Side-chain swaps in a nanobody against a Marinobacter DUF4367 protein

The target was a DUF4367 domain-containing protein from Marinobacter: MKRSCTLLLLSLLFSTAACSSPPVKNTQYDALTAEHVAQFSLSPVATLRIPIEDLSGVKVIGGQGLTFIYPDGSNLYFQSVMASAMGFPDANLHDWPLYLFGLKSGEGSDDAFVQEAMKSKRYVVDEDIAPREIRVFPTHNGKGYWALGPEKSLIVLTDENDTSQLIMINVSGMSEVQIKEIIKGVI

The starting binder was a nanobody (VHH) of 123 residues: QVQLQESGGGLVQAGDSLRLSCAASGRTDSIFAMGWFRQAPGKEREFVAASGRVTYYADSVKGRFTISRNNAKNTVYLQMNSLKPEDTAVYYCVAQRGGGFLGGGPYAFGLYWGQGTQVTVSS

Folding the sequences together gives this model.
């Protein structure tokens, strides 16, 4: 529980500081350059590439998406999320990460999609991930968003040509360096 | 925090029916969806059913299992008909806070898990 709110308990000369959101940074990542990679595809537009050497001892479990369980207990979940599966078949999912990561305000909205995104921001991003930083980066066909928390990270990828689908990568127990390598495998 | 309590598990014969219940308490106003996963011996935990904005079933249980929800009681039910020995598992209730998607597997974020209830189906 950090970076939720900063309260300055000072004399009457200072007002209380506003709650600080995590900083948002624009960044760029190079594509994966490893010679030998495994490819894991959920659809023609949702492929995760991982160097073969990074998969030693990794258990990969199929389902609605792909779960990667590493020997040290860290894990990665790679999924494609459809607007229809969220119960919002007409929603523009490019907006989801904007609300989810606080890049766009949904306060006071009557739109059920926006209200759901704001609930997810509160209970998943702010309370569970507790990110110290939000990163925004280009991909070959859209944008990526990374909420970087102390134990958990959430990565959301959009496709500029498909408003009805998101790619989501949930990561637990990995270092920032490891997560950057994962990101290089999906841009 | 959300706490989940399963009940209704037990030993039944193939072809029988069983109804599981799961009551949520605590910060229940944050719950988007509730559902069930199961884990058979020696297998990974697998999705069974979810009730949220959309209702989903695993293919292996469609037509035999029905999920329902009483929002006033913060309780989800799993009616399991035509039970088979392969349905033998520990059944876990799950609640999801916010806009996660329960069909996204056991490592989706925002999940709260019950302790599980054993269902055993004998031939």

Residues are numbered sequentially along each chain, not by an antibody scheme. Nothing here was measured, and every structure and outcome is a prediction.

The modelled site on the target combined helices, strands and a short loop. Along one helical stretch, the binder's CDR1 placed Phe32 against the target's Glu116 and Ser30 against Tyr123, while the binder's Arg27 and Arg97 formed salt bridges with Glu127. CDR2 met the target around Ala85 and the loop residues Gly87 and Phe88. CDR3 used its backbone to hydrogen-bond to the target's Ser120 and Asp128, and laid its own Tyr107 and Phe109 against the strands. From the framework, Glu44 paired with the target's Lys59. Each candidate was made from the current lead, initially this starting design, and compared with it.

The first candidate changed glycine 110 to serine in CDR3, where the glycine backbone formed a hydrogen bond with the target's Asp128. It was far inferior by the score, and the starting design remained the lead. The nanobody could not be placed on the target with confidence, so there were no new contacts to read. Glycine allows close approaches and backbone shapes that other residues resist, and the loop may have needed that freedom in this particular sequence.

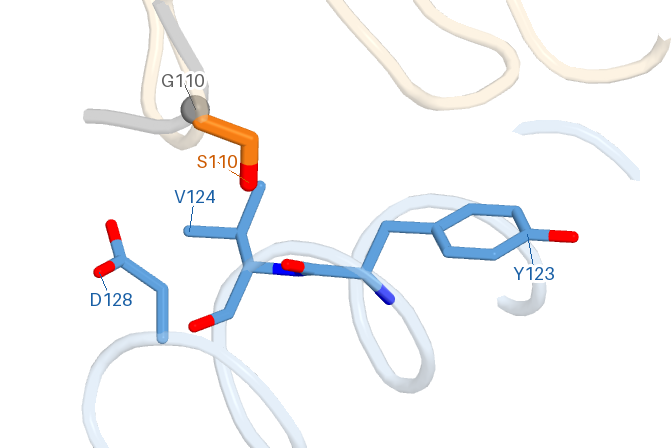
Glycine 110 to serine, laid onto the earlier design's pose, with the old residue in gray, the new side chain in orange and the target's Tyr123, Val124 and Asp128 in blue. Throughout, dashed lines are the polar contacts of just the one model drawn; the discussion ignores those that don't recur across predictions.

The next swap was arginine 53 to tyrosine in CDR2. The arginine had rested against the target's loop at Gly87 and Phe88. By the score, this candidate was far inferior and was dropped. The tyrosine touched the target's Met86 and Gly87 but no longer Phe88, while the binder's Glu44 gained a contact with Ile69. A rigid, neutral ring may have suited this loop less well than a long, flexible, charged side chain.

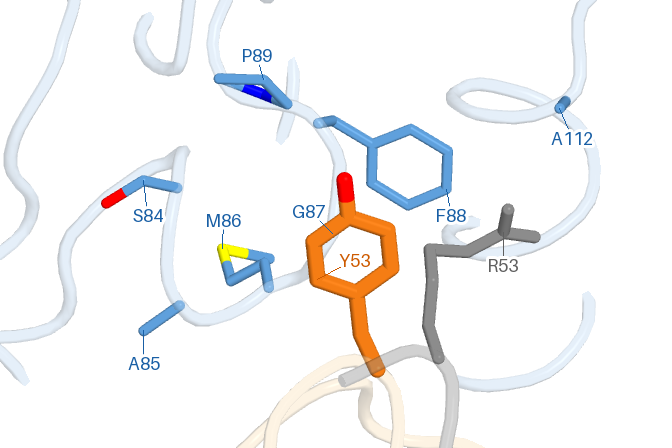
Arginine 53 to tyrosine, beside the target's Met86, Gly87 and Phe88.

Two CDR3 swaps then came together, glycine 99 to lysine and phenylalanine 109 to tyrosine. The Gly99 backbone had hydrogen-bonded to the target's Ser120, and Phe109 had sat among the target's Val124, Ile129, Lys152, Ser153, Leu154 and Asn170. The pair proved far inferior by the score and was discarded. No reliable model of the complex emerged. Lysine might have crowded a close backbone approach, or the tyrosine hydroxyl might have been costly to bury, but the two effects could not be separated.

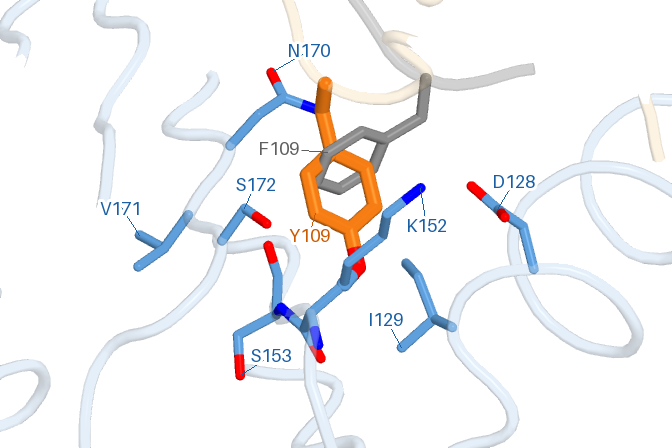
Phenylalanine 109 to tyrosine, among the target's Ile129, Lys152, Ser153 and Asn170.

Another candidate changed arginine 53 to phenylalanine, replacing the CDR2 side chain that lay on the target's Gly87 and Phe88. It was far inferior to the starting design by the score and was not kept. Its position on the target was too uncertain for contacts to explain the result. Chemically, the swap removed both a positive charge and the side chain's ability to donate hydrogen bonds.

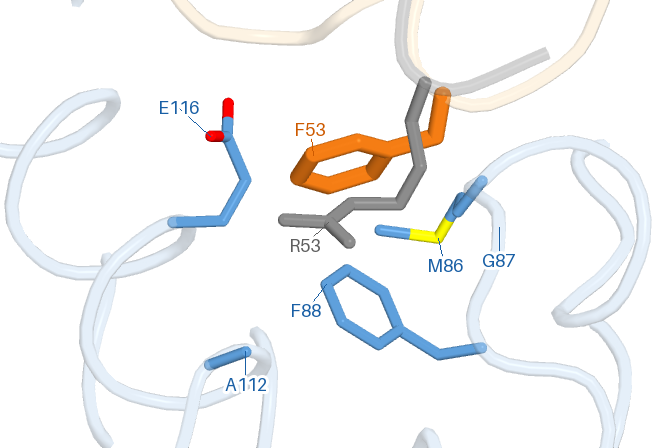
Arginine 53 to phenylalanine, with the target's Met86, Gly87, Phe88 and Glu116.

In CDR3, glycine 105 to asparagine altered a residue that had only grazed the target's Tyr77. This candidate was superior by the score and became the current lead. The asparagine packed against Tyr77, on one of the target's strands. A small amide can lie against an aromatic ring while remaining comfortable near water, so it probably filled space that glycine had left empty.

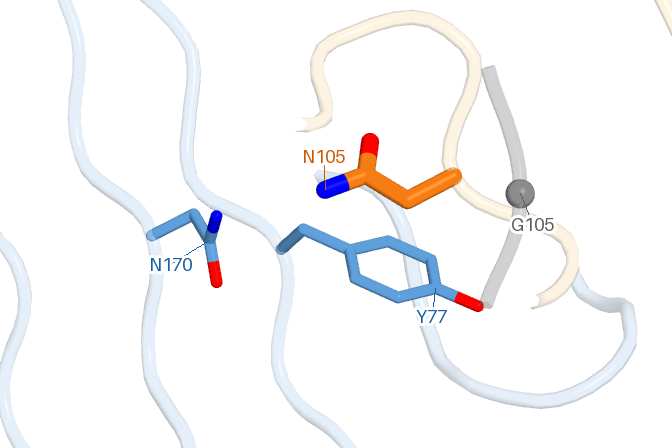
Glycine 105 to asparagine, near the target's Tyr77 and Asn170.

On the lead carrying Asn105, the next swap was arginine 53 to phenylalanine, with the arginine still lying against the target's Gly87 and Phe88. The result was far inferior by the score, and Arg53 stayed. This time the contacts could be read: the ring kept Gly87 but lost Phe88, and the binder's Val54 gained a contact with the target's Ala85. Placing one aromatic residue near another had not made them pack together, and the loop again seemed better suited to arginine.

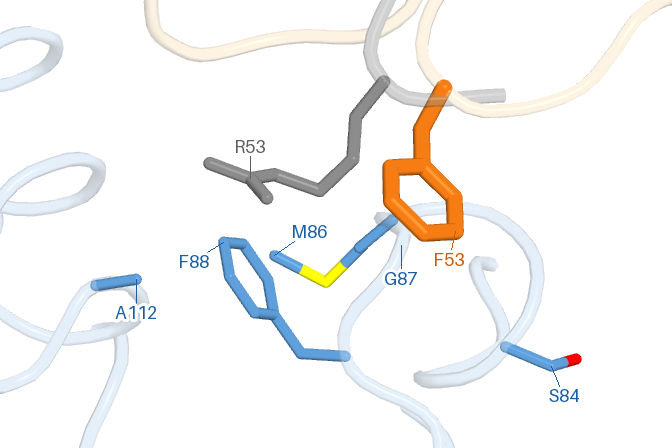
Arginine 53 to phenylalanine, with the target's Ser84, Met86, Gly87 and Phe88.

Glycine 103 to histidine followed, at a CDR3 position in faint contact with the target's Gln64. The candidate was about level by the score, so the lead was unchanged. The histidine merely brushed the target's Gln64 and Ala85. The added ring apparently found room but no surface to settle on.

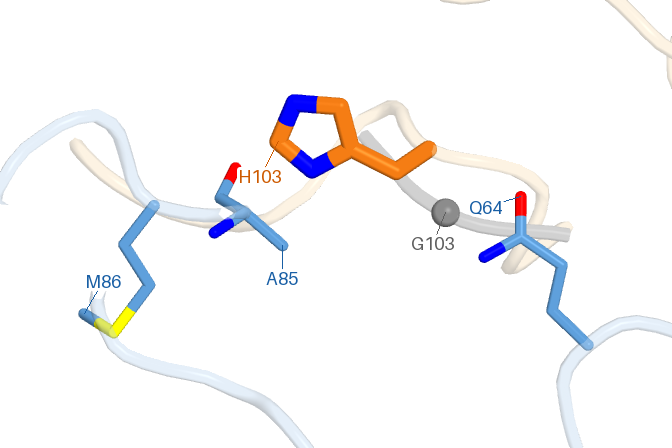
Glycine 103 to histidine, near the target's Gln64, Ala85 and Met86.

In CDR1, phenylalanine 32 to histidine replaced a ring that leaned on the target's Glu116. By the score there was little to choose between candidate and lead, and Phe32 was retained. The histidine kept the packing and added a hydrogen bond to Glu116, while the binder's Tyr56 bonded to the backbone of the target's Ala85. New hydrogen bonds often just replace bonds to water, which may be why these brought no clear gain.

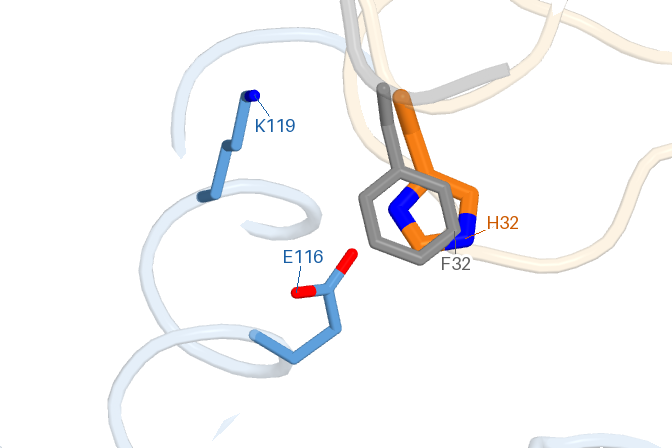
Phenylalanine 32 to histidine, beside the target's Glu116 and Lys119.

The next candidate combined tyrosine 56 to asparagine in CDR2 with glycine 110 to serine in CDR3. In the current lead, Tyr56 only skimmed the target's Gln64, and the Gly110 backbone bonded to the target's Asp128. The combination was superior by the score, and both swaps were carried forward. Asn56 still made only slight contact with Gln64. Ser110 preserved the backbone bond and added packing against the target's Val124, although the binder's Phe109 lost touch with Leu154.

The Val124 contact may have helped, but neither swap could be credited alone. Ser110 by itself had been far inferior in the starting design, so its effect probably depended on Asn105, Asn56 or both. A swap's result in one sequence need not carry over to another.

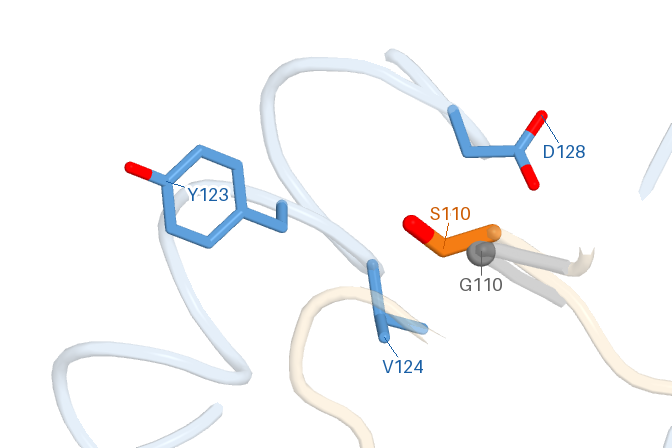
Glycine 110 to serine, with the target's Tyr123, Val124 and Asp128.

Tyrosine 107 to glutamine then changed a CDR3 residue that lay across the target's Thr67, Ile69 and Asn75. This candidate roughly tied with the lead by the score and was not adopted. The glutamine kept Thr67 and Asn75, hydrogen-bonded to the latter, and exchanged Ile69 for the target's Tyr77, which the binder's Pro106 now touched as well. The new contacts plausibly made up for the lost ring on this partly polar strand surface.

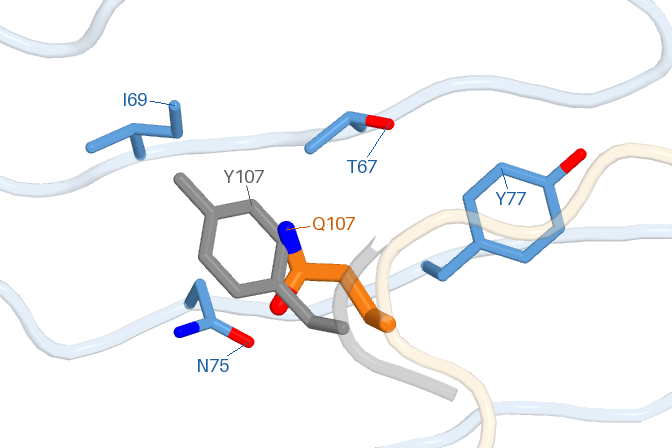
Tyrosine 107 to glutamine, against the target's Thr67, Ile69, Asn75 and Tyr77.

Arginine 53 to tyrosine was next made in the current lead, where the arginine lay on the target's Gly87 and Phe88 and also hydrogen-bonded to the Gly87 backbone. By the score, the candidate was far inferior and was set aside. The tyrosine lost that backbone bond, yet it touched the target's Met86, Gly87, Phe88 and Glu116 and formed a hydrogen bond with Glu116, so the extent of contact did not explain the result. What every aromatic swap here shared was the loss of arginine's charge and flexibility, making those the likelier causes.

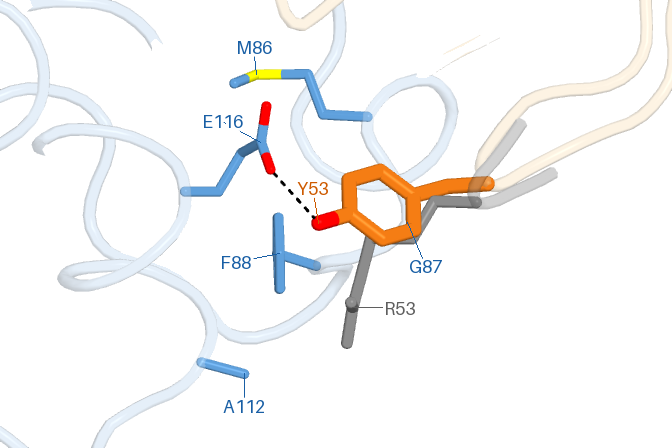
Arginine 53 to tyrosine, among the target's Met86, Gly87, Phe88 and Glu116.

The swap of asparagine 105 to glycine restored the original CDR3 residue at the position that rested on the target's Tyr77. It came out far inferior by the score, so Asn105 stayed. The glycine scarcely reached Tyr77, and further along the loop Ser110 gained another hydrogen bond to the target's Asp128 but came away from Val124. With the swap now tested alone in both directions, the case for Asn105 was strong. It probably helped to position the loop as well as to cover Tyr77.

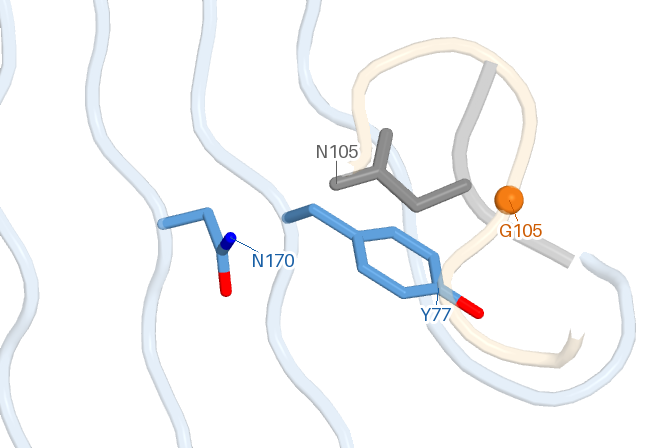
Asparagine 105 to glycine, near the target's Tyr77 and Asn170.

Phenylalanine 109 to tryptophan enlarged the CDR3 ring that sat between the target's helical Val124 and Ile129 and its strand residues Lys152, Ser153 and Asn170. The candidate was inferior by the score, and the lead kept Phe109. The tryptophan held most of those neighbors but exchanged Ser153 for Val171. Elsewhere, the binder's Tyr107 lost the target's Asn75 and Ser110 lost Val124, while in CDR1 Arg27 gained a salt bridge to Glu127 and the Ile31 backbone bonded to Lys119. The larger ring may have displaced CDR3 at a cost that the CDR1 gains did not repay.

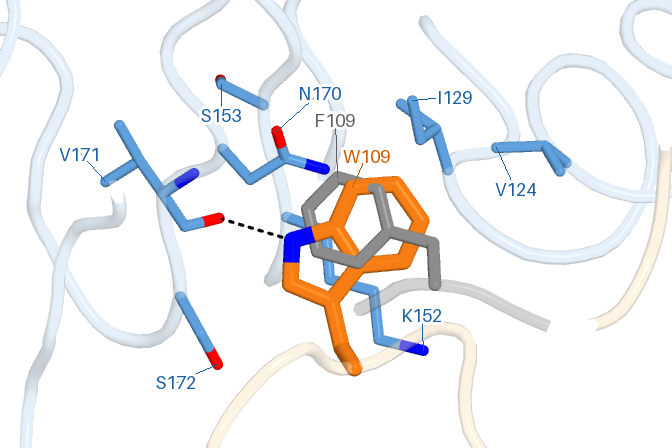
Phenylalanine 109 to tryptophan, among the target's Val124, Ile129, Lys152, Ser153, Asn170 and Val171.

Phenylalanine 32 to tryptophan enlarged the CDR1 ring lying against the target's Glu116. The score was essentially unchanged, and the lead stayed as it was. The tryptophan leaned on the same glutamate and found no new partner. Together with the histidine result, this suggested a position that accepted rings of different sizes without much preference.

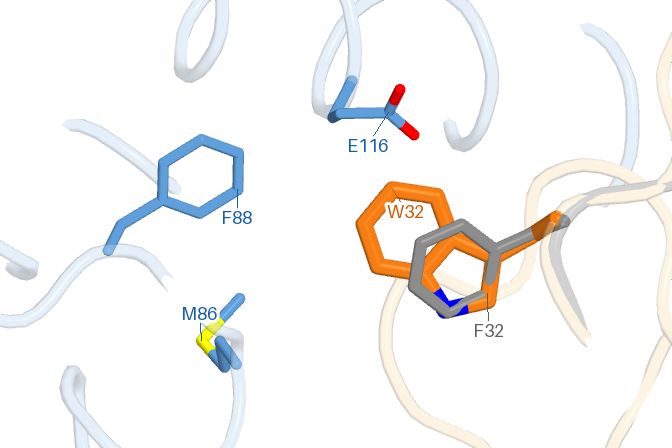
Phenylalanine 32 to tryptophan, with the target's Met86, Phe88 and Glu116.

In CDR2, glycine 52 to serine changed a residue that had no consistent contact with the target. This candidate was superior by the score and took over as the lead. The serine made no lasting contact either, so the interface contacts did not explain the gain. One possibility is that serine, being less flexible than glycine, steadied the loop next to Arg53.

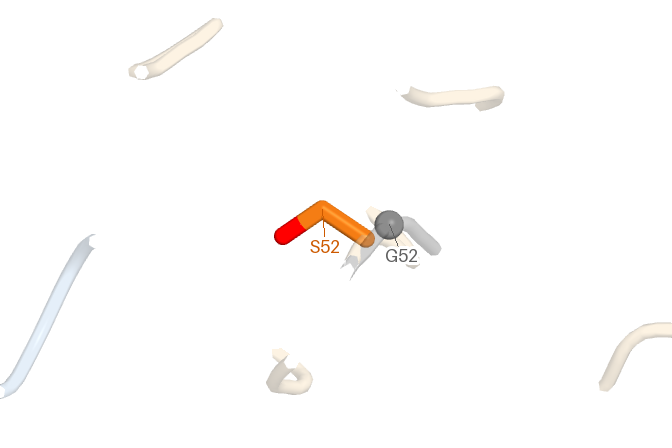
Glycine 52 to serine, with no target residue near enough to be drawn.

That candidate was the best design overall: QVQLQESGGGLVQAGDSLRLSCAASGRTDSIFAMGWFRQAPGKEREFVAASSRVTNYADSVKGRFTISRNNAKNTVYLQMNSLKPEDTAVYYCVAQRGGGFLGGNPYAFSLYWGQGTQVTVSS

It carried glycine 52 to serine, tyrosine 56 to asparagine, glycine 105 to asparagine and glycine 110 to serine. By the score it was far superior to the starting design, and its interface was predicted with confidence.

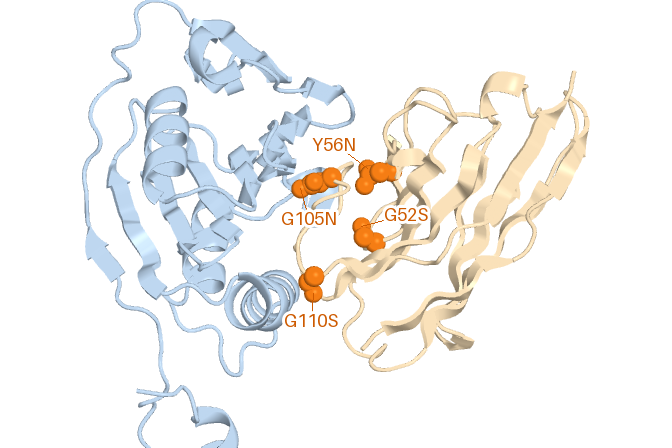
The whole final complex, with the target in pale blue, the binder in pale orange and the side chains that differ from the start as orange spheres.

Against this target, the predictions favored a CDR3 that spanned the helices and strands. Phenylalanine at binder position 109 suited the pocket by the target's Val124 and Ile129, and asparagine at 105, against the target's Tyr77, was the best-supported improvement. Position 107 accepted either tyrosine or glutamine. The binder's Gly99 and Gly100 offered backbone hydrogen bonds to the target's Ser120, and its Phe101, never varied, covered the target's Gln79, Val81, Ala85 and Met86. Serine at 110 kept the backbone bond to the target's Asp128, but was favored only in designs that also carried Asn56 and Asn105.

Outside CDR3, the predictions favored arginine at binder position 53, facing the target's Gly87 and Phe88, with serine beside it at 52. Position 32 tolerated each ring tried. The salt bridge from the binder's Glu44 to the target's Lys59 persisted, while the binder's Arg27 ended near the like charge of the target's Arg122, but neither binder residue was tested. The changes to avoid, for the sake of predicted binding, were phenylalanine or tyrosine at 53, glycine at 105, tryptophan at 109, and lysine at 99 combined with tyrosine at 109.